Side-chain changes in an antibody Fv modelled against programmed cell death protein 5

The starting design was a 227-residue antibody Fv that sat, mainly through its heavy-chain loops, on a largely helical surface of programmed cell death protein 5. All structures and outcomes here were computed predictions, with nothing measured in a laboratory.

Target sequence: NPTFNVCLTFPYREAEIRNTILAQVLDQAARARLSNLALVKPDKAKAVENYLIQMARFGQLAGKVSEQGLIEILEKVSQQTEKKTTVKFNRRKVLDSDEEDDY

Starting design: VH: QVQLVQSGAEMKKPGASVKVSCKASGYTFIDYHIHWVRQAPGQGLEWMGWIEPLLGDTNYAQKFQDWVTMTRDTSINTAYMELRLRSDDTAVYYCARDQMESLTPSLADWGQGTLVTVSS VL: DIQMTQSPSFLSASVGDRVTITCRASQGISNYLAWYQQKPGKAPKLLIYAADNLERGVPSRFGGSGSGTEFTLTISSLQPEDFATYYCQQTYTAPYTFGPGTKVEIK

Structure prediction before any mutation:
Amino acid sequence: NPTFNVCLTFPYREAEIRNTILAQVLDQAARARLSNLALVKPDKAKAVENYLIQMARFGQLAGKVSEQGLIEILEKVSQQTEKKTTVKFNRRKVLDSDEEDDY
Amino acid sequence: QVQLVQSGAEMKKPGASVKVSCKASGYTFIDYHIHWVRQAPGQGLEWMGWIEPLLGDTNYAQKFQDWVTMTRDTSINTAYMELRLRSDDTAVYYCARDQMESLTPSLADWGQGTLVTVSS
Amino acid sequence: DIQMTQSPSFLSASVGDRVTITCRASQGISNYLAWYQQKPGKAPKLLIYAADNLERGVPSRFGGSGSGTEFTLTISSLQPEDFATYYCQQTYTAPYTFGPGTKVEIK
């Protein structure tokens, strides 16, 4: 059951479709935060954008995601990335890279 | 370029479980849902569910809710479908990637299928 | 659950014929409909998405139309390689049900 109706009368370019969906699923504060994240960690921002777009397409969002809701999603993503990074560095570590420290 | 390569055929008895793998290549694995669809011999296609690989969220058809578990391992770009088998679960099991070129979901890329045979 | 039906279940036609396959949904699904072609022993192949959009690489003789509850797949000039079973699928709400299929044989 799609929760968000987007009126598209012909195929959009991928970027236009993405921006239209993101504008409908994020409140202003969340959108601003995600835009700022994209300047610093574009890969993480893109992954979260794709997640939100897909959740909207499959009717999994009850309403607009608030800034706090976005923060919670970003924390879950960081926890998964941190686990992968920690496993990679276990062999011999003097260098410490903190890629989960953002926003 | 997109490829979904599934594990080989399985022969099982009722009450056993099967875990079918689907290894993805040619795209960014975490960006797209993976759907599972089955087809009993001589029958049509039956949608089972999807997994979202970034966070591991799933959505199962109610029929399979207590019988299927879909997981993934993002370190090897692989999705899994595990099913506790009943005698009528003989089918070819497909994984398929949803595309993002439209608002409407559709399954653009498919694995080759895995035959699971359940016999007493 | 949304039931999908297709007609005809089976057809036989000559090369060059225009073929039309109908798909019906038990409730309105807007344009959330995809069409697939499946040849024996092969995975399905996406032909049409969003009711009337041709997937990349699919020959222009294939076309889709419809909205709401009634949809059609048309093959404007049937070719020998079009021997296959054709399925519609609604993607409006889970479970994303398929139609029962239409088997097309070429004389």
């Amino acid at each position: 059951n799609p929760t968000f109706n987007v009126c598209l009368t012909f195929p959009y370019r991928e970027a236009e479709i993405r921006n239209t969906i993101l504008a409908q699923v994020l409140d202003q504060a969340a959108r601003a935060r995600l835009s700022n994240l994209a300047l610093v960690k574009p890969d993480k921002a893109k992954a979260v954008e794709n997640y939100l777009i897909q959740m909207a397409r499959f009717g999994q969002l009850a309403g607009k995601v608030s800034e706090q809701g976005l923060i919670e999603i970003l924390e879950k993503v960081s926890q998964q990335t941190e686990k992968k990074t920690t496993v990679k560095f276990n062999r011999r570590k003097v260098l410490d890279s903190d890629e989960e420290d953002d926003y | 370029q997109v490829q979904l390569v599934q594990s080989g055929a399985e022969m099982k008895k009722p009450g056993a479980s099967v875990k079918v793998s689907c290894k993805a290549s040619g795209y960014t694995f975490i960006d797209y849902h993976i759907h599972w669809v089955r087809q009993a011999p001589g029958q049509g296609l039956e949608w089972m569910g999807w997994i979202e690989p970034l966070l591991g969220d799933t959505n199962y058809a109610q029929k399979f809710q207590d019988w299927v578990t879909m997981t993934r391992d993002t370190s090897i770009n692989t999705a899994y479908m595990e099913l506790r088998l009943r005698s009528d679960d003989t089918a070819v099991y497909y994984c398929a990637r949803d595309q993002m070129e439209s608002l409407t979901p559709s399954l653009a890329d498919w694995g080759q299928g895995t035959l699971v045979t359940v016999s007493s | 659950d949304i039931q999908m039906t297709q007609s005809p279940s089976f057809l036989s036609a000559s090369v060059g014929d225009r073929v039309t396959i109908t798909c019906r949904a038990s409730q309105g699904i807007s344009n959330y409909l995809a069409w697939y072609q499946q040849k024996p022993g092969k995975a399905p192949k996406l032909l049409i998405y969003a009711a009337d959009n041709l997937e990349r690489g699919v020959p222009s003789r294939f076309g889709g139309s419809g909205s709401g509850t009634e949809f059609t797949l048309t093959i404007s000039s049937l070719q020998p390689e079009d021997f296959a079973t054709y399925y519609c699928q609604q993607t409006y709400t889970a479970p994303y049900t398929f139609g029962p299929g239409t088997k097309v044989e070429i004389k």

Heavy- and light-chain residues carry the prefixes H: and L:, target residues have no prefix, and numbering is sequential along each chain rather than by an antibody scheme. Target F58 lay among H:H33, H:H35, H:W50, H:D98, H:P105 and L:Y96. Beside it, R57 formed a salt bridge with H:D98 and hydrogen bonds with the CDR-H3 backbone. CDR-H2 covered Y51 and reached K76 and V77, while the light chain touched the target's N-terminus. Each round changed the best design so far, called the incumbent, and was compared with it.

In round 1, H:L55I reduced predicted binding. This CDR-H2 position lay against Y51, K76 and V77 with either side chain, so the contacts did not explain the loss. Isoleucine branches closer to the backbone than leucine and may have fitted the loop less comfortably. The starting design remained the incumbent.

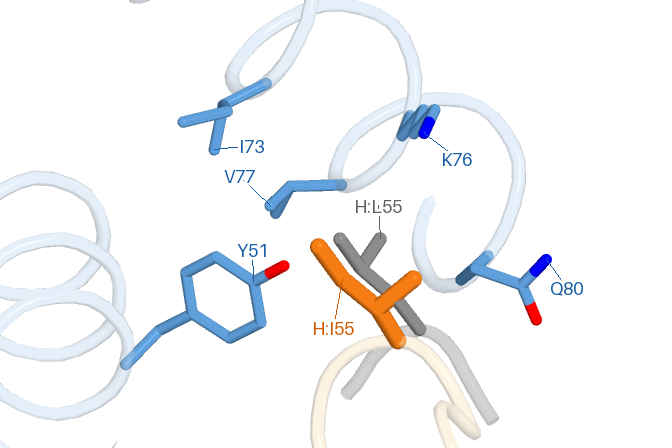
H:L55I near target Y51, K76 and V77, with the old side chain gray, the new one orange and target residues blue. The close-ups each come from a single predicted structure, whose polar contacts are dashed; the text counts only contacts that most of the models share.

Round 2 combined H:Y32H+H:D57P, which outperformed the incumbent in silico. Position H:32 in CDR-H1 only grazed Q54 before and after. In CDR-H2, the hydrogen bond from H:D57 to Y51 gave way to proline packing against M55, which also gained H:E52 as a neighbour while losing H:W50. A nonpolar ring plausibly suited the methionine better than a carboxylate did, although neither change was tested alone. Both were carried forward.

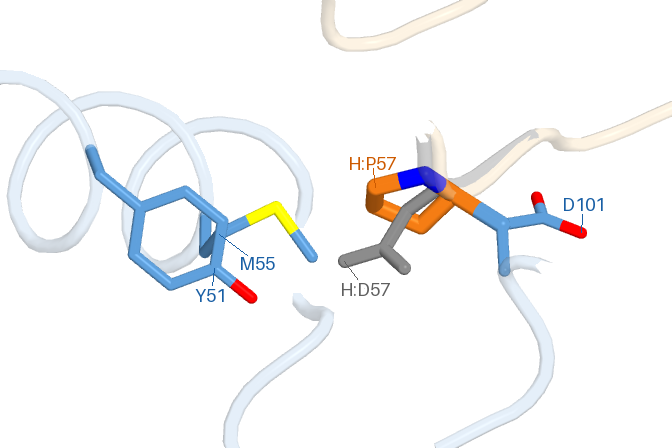
H:D57P near target Y51 and M55, with the old binder laid onto the new pose.

Round 3 introduced L:A94Y, and predicted binding was improved. The CDR-L3 alanine had made no consistent contact, whereas tyrosine hydrogen-bonded to the backbone of F58. The pose shifted, and H:L103 came against L8. A long side chain with a polar tip appeared to bridge a gap that alanine could not, and the change was kept.

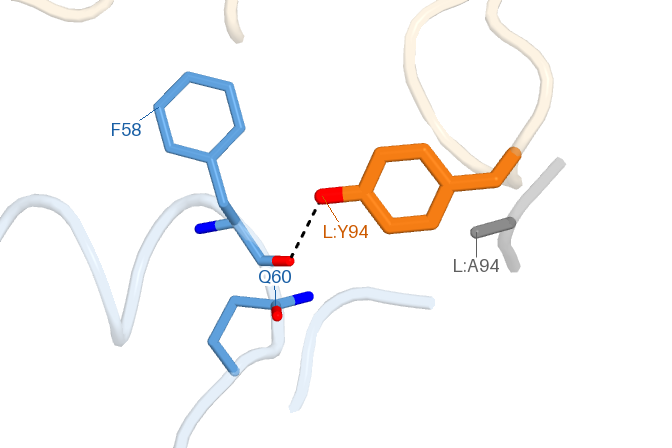
L:A94Y beside target F58 and Q60.

In round 4, H:H33I was predicted to strengthen binding. Like the histidine, the CDR-H1 isoleucine lay against Q54 and F58. Around it, H:W50 regained M55, H:P57 reached Y51 and H:M100 reached I53, although H:L103 left L8. Replacing a polar ring with an aliphatic group may have let the neighbouring loops settle more closely on the helix. This design became the incumbent.

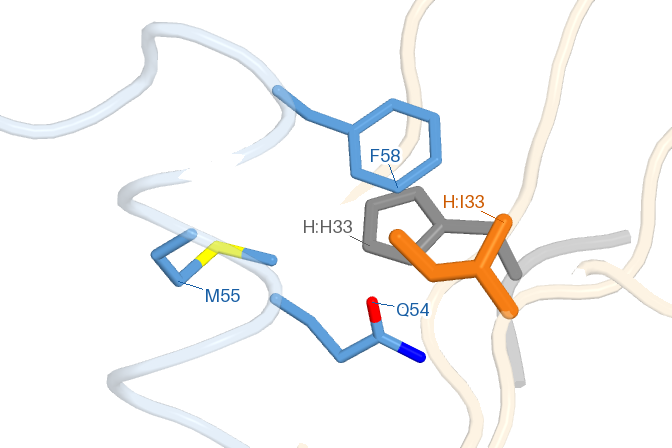
H:H33I with target Q54, M55 and F58.

The predicted effect of H:D31R+H:W50M in round 5 was strongly negative. H:D31 in CDR-H1 had hydrogen-bonded to N50 and, through its backbone, to Q54. Arginine kept a backbone bond to N50 and formed a salt bridge with D43, but also approached the like charge of K46. In CDR-H2, methionine lost the tryptophan's packing on M55, F58 and Q60. The pose shifted, and both H:I33 and H:H35 lost F58. New contacts near D43 and A47 apparently could not replace the enclosure of F58, but the two changes could not be separated, and both were discarded.

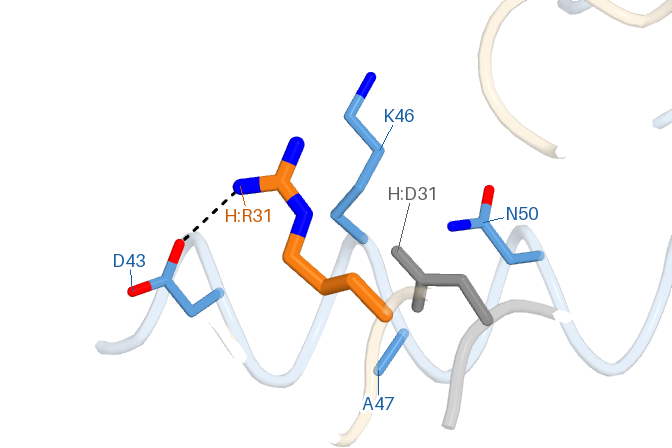
H:D31R with target D43, K46, A47 and N50.

Round 6 tested H:L103Y+L:T93S and left predicted binding essentially unchanged. In CDR-H3, tyrosine retained the leucine's contact with I21 and its backbone bond to R57, adding packing on V6 and R57 and a hydrogen bond to the A56 backbone. The CDR-L3 serine only brushed N1, where threonine had had no consistent partner. The pose shifted and L:Y94 met N1, but the incumbent stood.

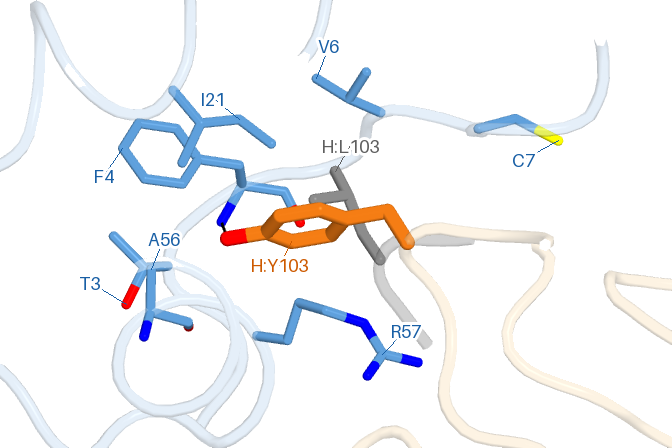
H:L103Y among target V6, I21, A56 and R57.

H:L103Y alone, in round 7, was predicted to be tolerated, without a gain. Tyrosine again bonded to the A56 backbone and lay against V6, I21, A56 and R57. The site evidently had room for a ring, although the cost of taking a hydroxyl out of water may have offset the added contacts. Leucine was retained.

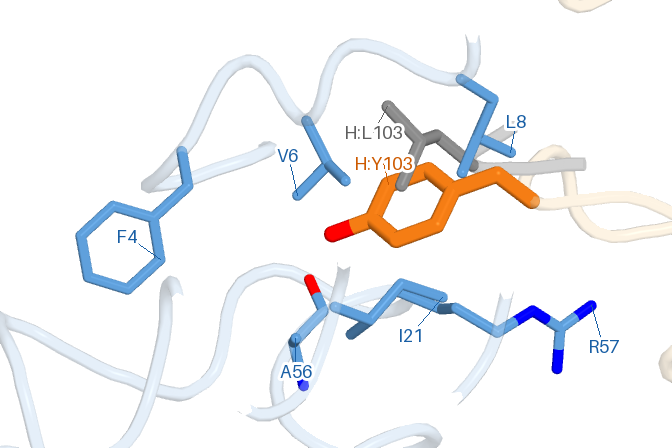
H:L103Y with target V6, L8, I21, A56 and R57.

Round 8 paired H:D31S+H:L103Y, with a neutral predicted effect. Serine preserved the aspartate's interactions with N50 and the backbone bond to Q54. Tyrosine made much the same contacts as before, this time including L8. Neither change was adopted.

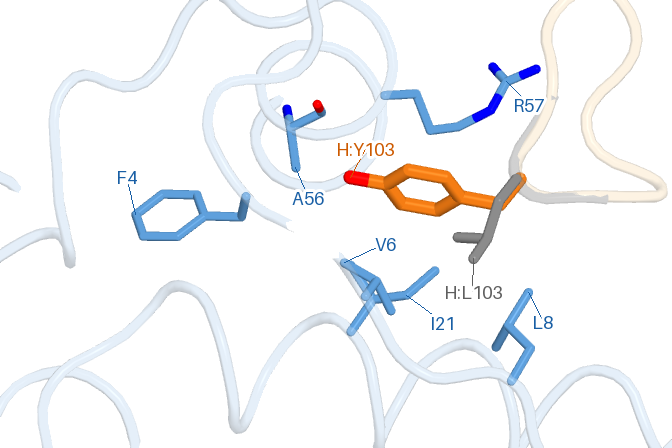
H:L103Y near target V6, L8, I21, A56 and R57, with the old binder laid onto the new pose.

In round 9, H:D31S by itself performed about as well as the incumbent in silico. Serine still packed against N50 and hydrogen-bonded to it, although the backbone bond to Q54 was absent. This suggested that a small polar group sufficed here and the negative charge was dispensable. The incumbent kept its aspartate.

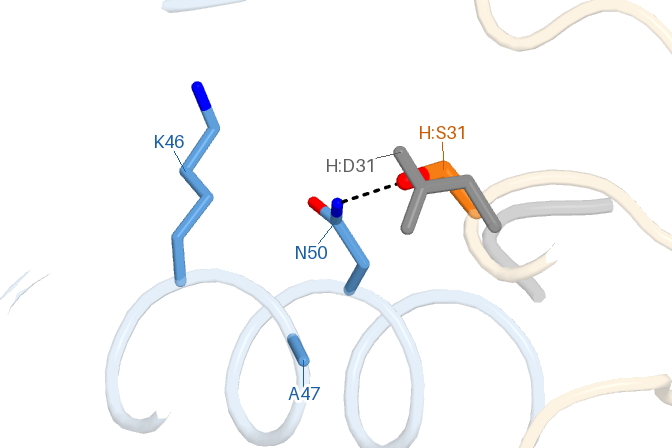
H:D31S beside target K46, A47 and N50.

Predicted binding was unchanged by H:Q99N in round 10. This CDR-H3 residue bound R57 through its backbone, which the shorter amide side chain left intact. H:T104 lost its own backbone bond to R57, while H:M100 gained N50 and H:L103 gained L8. The side chain at H:99 seemed to contribute little directly, and glutamine stayed.

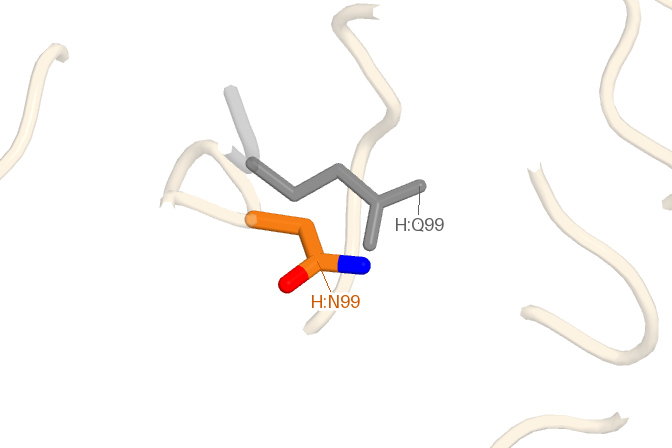
H:Q99N, with no target residue close enough to be drawn.

Round 11 made H:I33F, which was predicted to be severely damaging. Phenylalanine still touched Q54 and F58, but H:W50 and H:E52 both lost M55, and H:P57 lost Y51. The bulky ring probably held CDR-H2 off the helix, an interpretation consistent with the earlier benefit of removing the histidine ring. Isoleucine was retained.

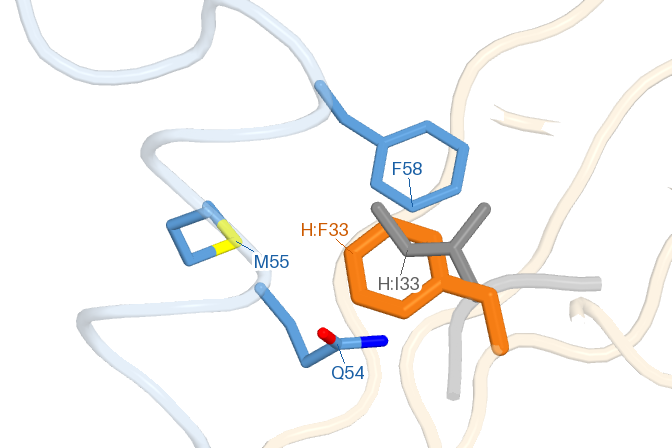
H:I33F with target Q54, M55 and F58.

In round 12, H:M100P+H:L103Y made no appreciable difference to predicted binding. Proline in CDR-H3 gave up the methionine's contacts with I53 and Q54, while tyrosine again bonded to the A56 backbone. The pose shifted, H:D31 and H:I33 lost their interactions with Q54, and H:W50 left M55. The contacts did not explain why these losses cost so little, and compensation by tyrosine could not be excluded. The incumbent was not replaced.

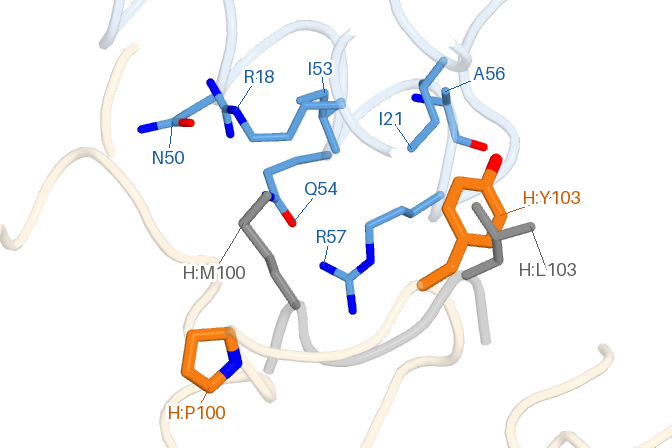
H:M100P+H:L103Y with target I21, I53, Q54, A56 and R57.

H:L55R+H:E101L, in round 13, underperformed by a wide margin in silico. The Fv took a different pose, in which arginine lay against A47 and V77, without the leucine's contacts to Y51 and K76. Position H:101 in CDR-H3 moved from F10 to E14, I17 and R18. A positive charge may have been ill suited to the largely nonpolar patch beside K76, but either change could have displaced the binder. Both were dropped.

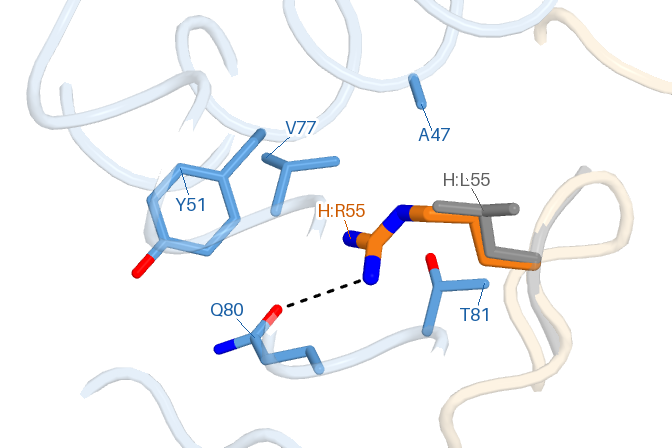
H:L55R near target A47, Y51 and V77, with the old binder laid onto the new pose.

Round 14 brought H:H35I+H:L55F, a pair predicted to weaken binding. The CDR-H1 isoleucine scarcely reached F58, against which histidine had packed. Phenylalanine kept the leucine's partners and added I73 and Q80, but H:L54 lost A47, and H:P57 lost Y51 and M55. Looser packing at F58, crowding of CDR-H2, or both could have been responsible. The incumbent stayed.

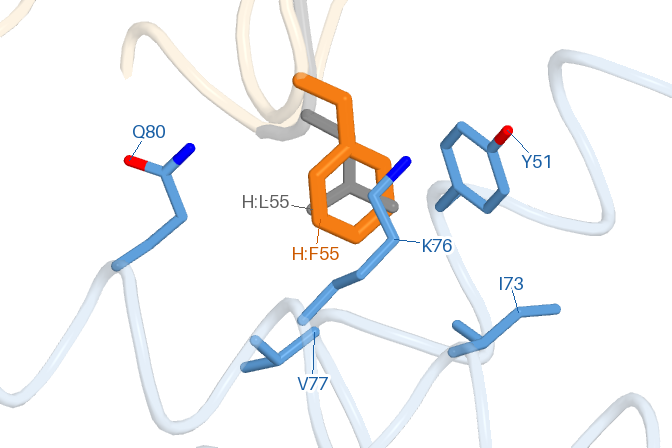
H:L55F among target Y51, I73, K76, V77 and Q80.

In round 15, H:I33V was predicted to be tolerated, with no clear advantage. Valine lay against Q54 and F58 just as isoleucine had, and the surrounding contacts held. A compact, branched aliphatic side chain therefore seemed to matter more than isoleucine's extra carbon. The change was not carried forward.

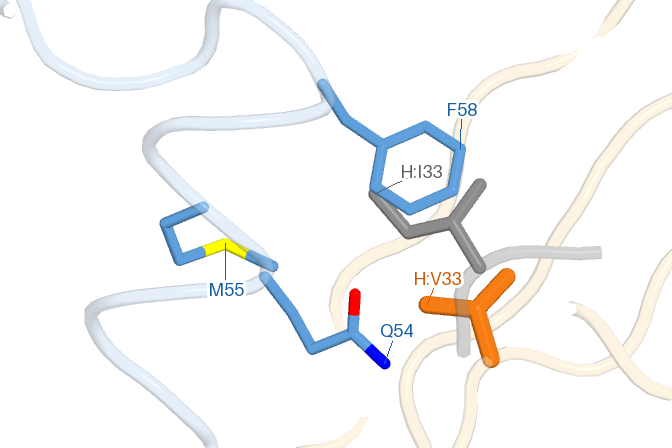
H:I33V with target Q54, M55 and F58.

Round 16 applied H:E101R+H:P105N, and predicted binding was sharply reduced. Arginine lost the glutamate's contact with F10 and only skimmed E14 and I17. Asparagine still touched F58, as proline had, but the backbone bond from H:L103 to R57 disappeared. Removing the proline may have loosened CDR-H3, or the charge reversal may have disturbed it. Neither was tested alone, and both were rejected.

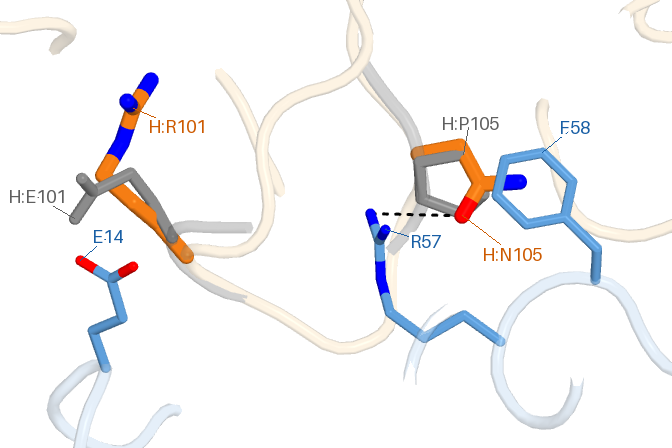
H:E101R+H:P105N near target E14, R57 and F58, with the old binder laid onto the new pose.

The best design overall was thus the incumbent from round 4, carrying H:Y32H+H:H33I+H:D57P+L:A94Y. Its interface was modelled with confidence, and it far outperformed the starting design in silico.

Final design: VH: QVQLVQSGAEMKKPGASVKVSCKASGYTFIDHIIHWVRQAPGQGLEWMGWIEPLLGPTNYAQKFQDWVTMTRDTSINTAYMELRLRSDDTAVYYCARDQMESLTPSLADWGQGTLVTVSS VL: DIQMTQSPSFLSASVGDRVTITCRASQGISNYLAWYQQKPGKAPKLLIYAADNLERGVPSRFGGSGSGTEFTLTISSLQPEDFATYYCQQTYTYPYTFGPGTKVEIK

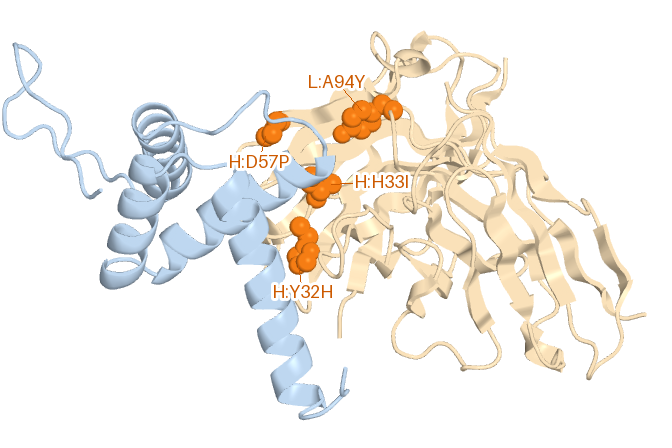
The whole final complex, with the target pale blue, the binder pale orange and side chains that differ from the start shown as orange spheres.

Taken together, the predictions favored a binder that enclosed F58 and lay closely along Y51, Q54 and M55. That meant isoleucine or valine at H:33, with H:H35, H:W50, H:P105 and L:Y96 retained around F58, and tyrosine at L:94 to hydrogen-bond with the F58 backbone and Q60. Leucine was the preferred residue tried at H:55, over Y51, K76 and V77, and proline at H:57 was favored in combination with H:H32. R57 was held by the CDR-H3 backbone and a salt bridge from H:D98, a residue that was never varied. There was more latitude at H:31 (aspartate or serine), H:99 (glutamine or asparagine) and H:103 (leucine or tyrosine). The predictions argued against a ring at H:33 and isoleucine at H:55 and, less specifically, against the paired changes that opened the packing around F58 or replaced H:E101. Added contacts offered no predicted benefit when they came at the expense of the fit around the central helix.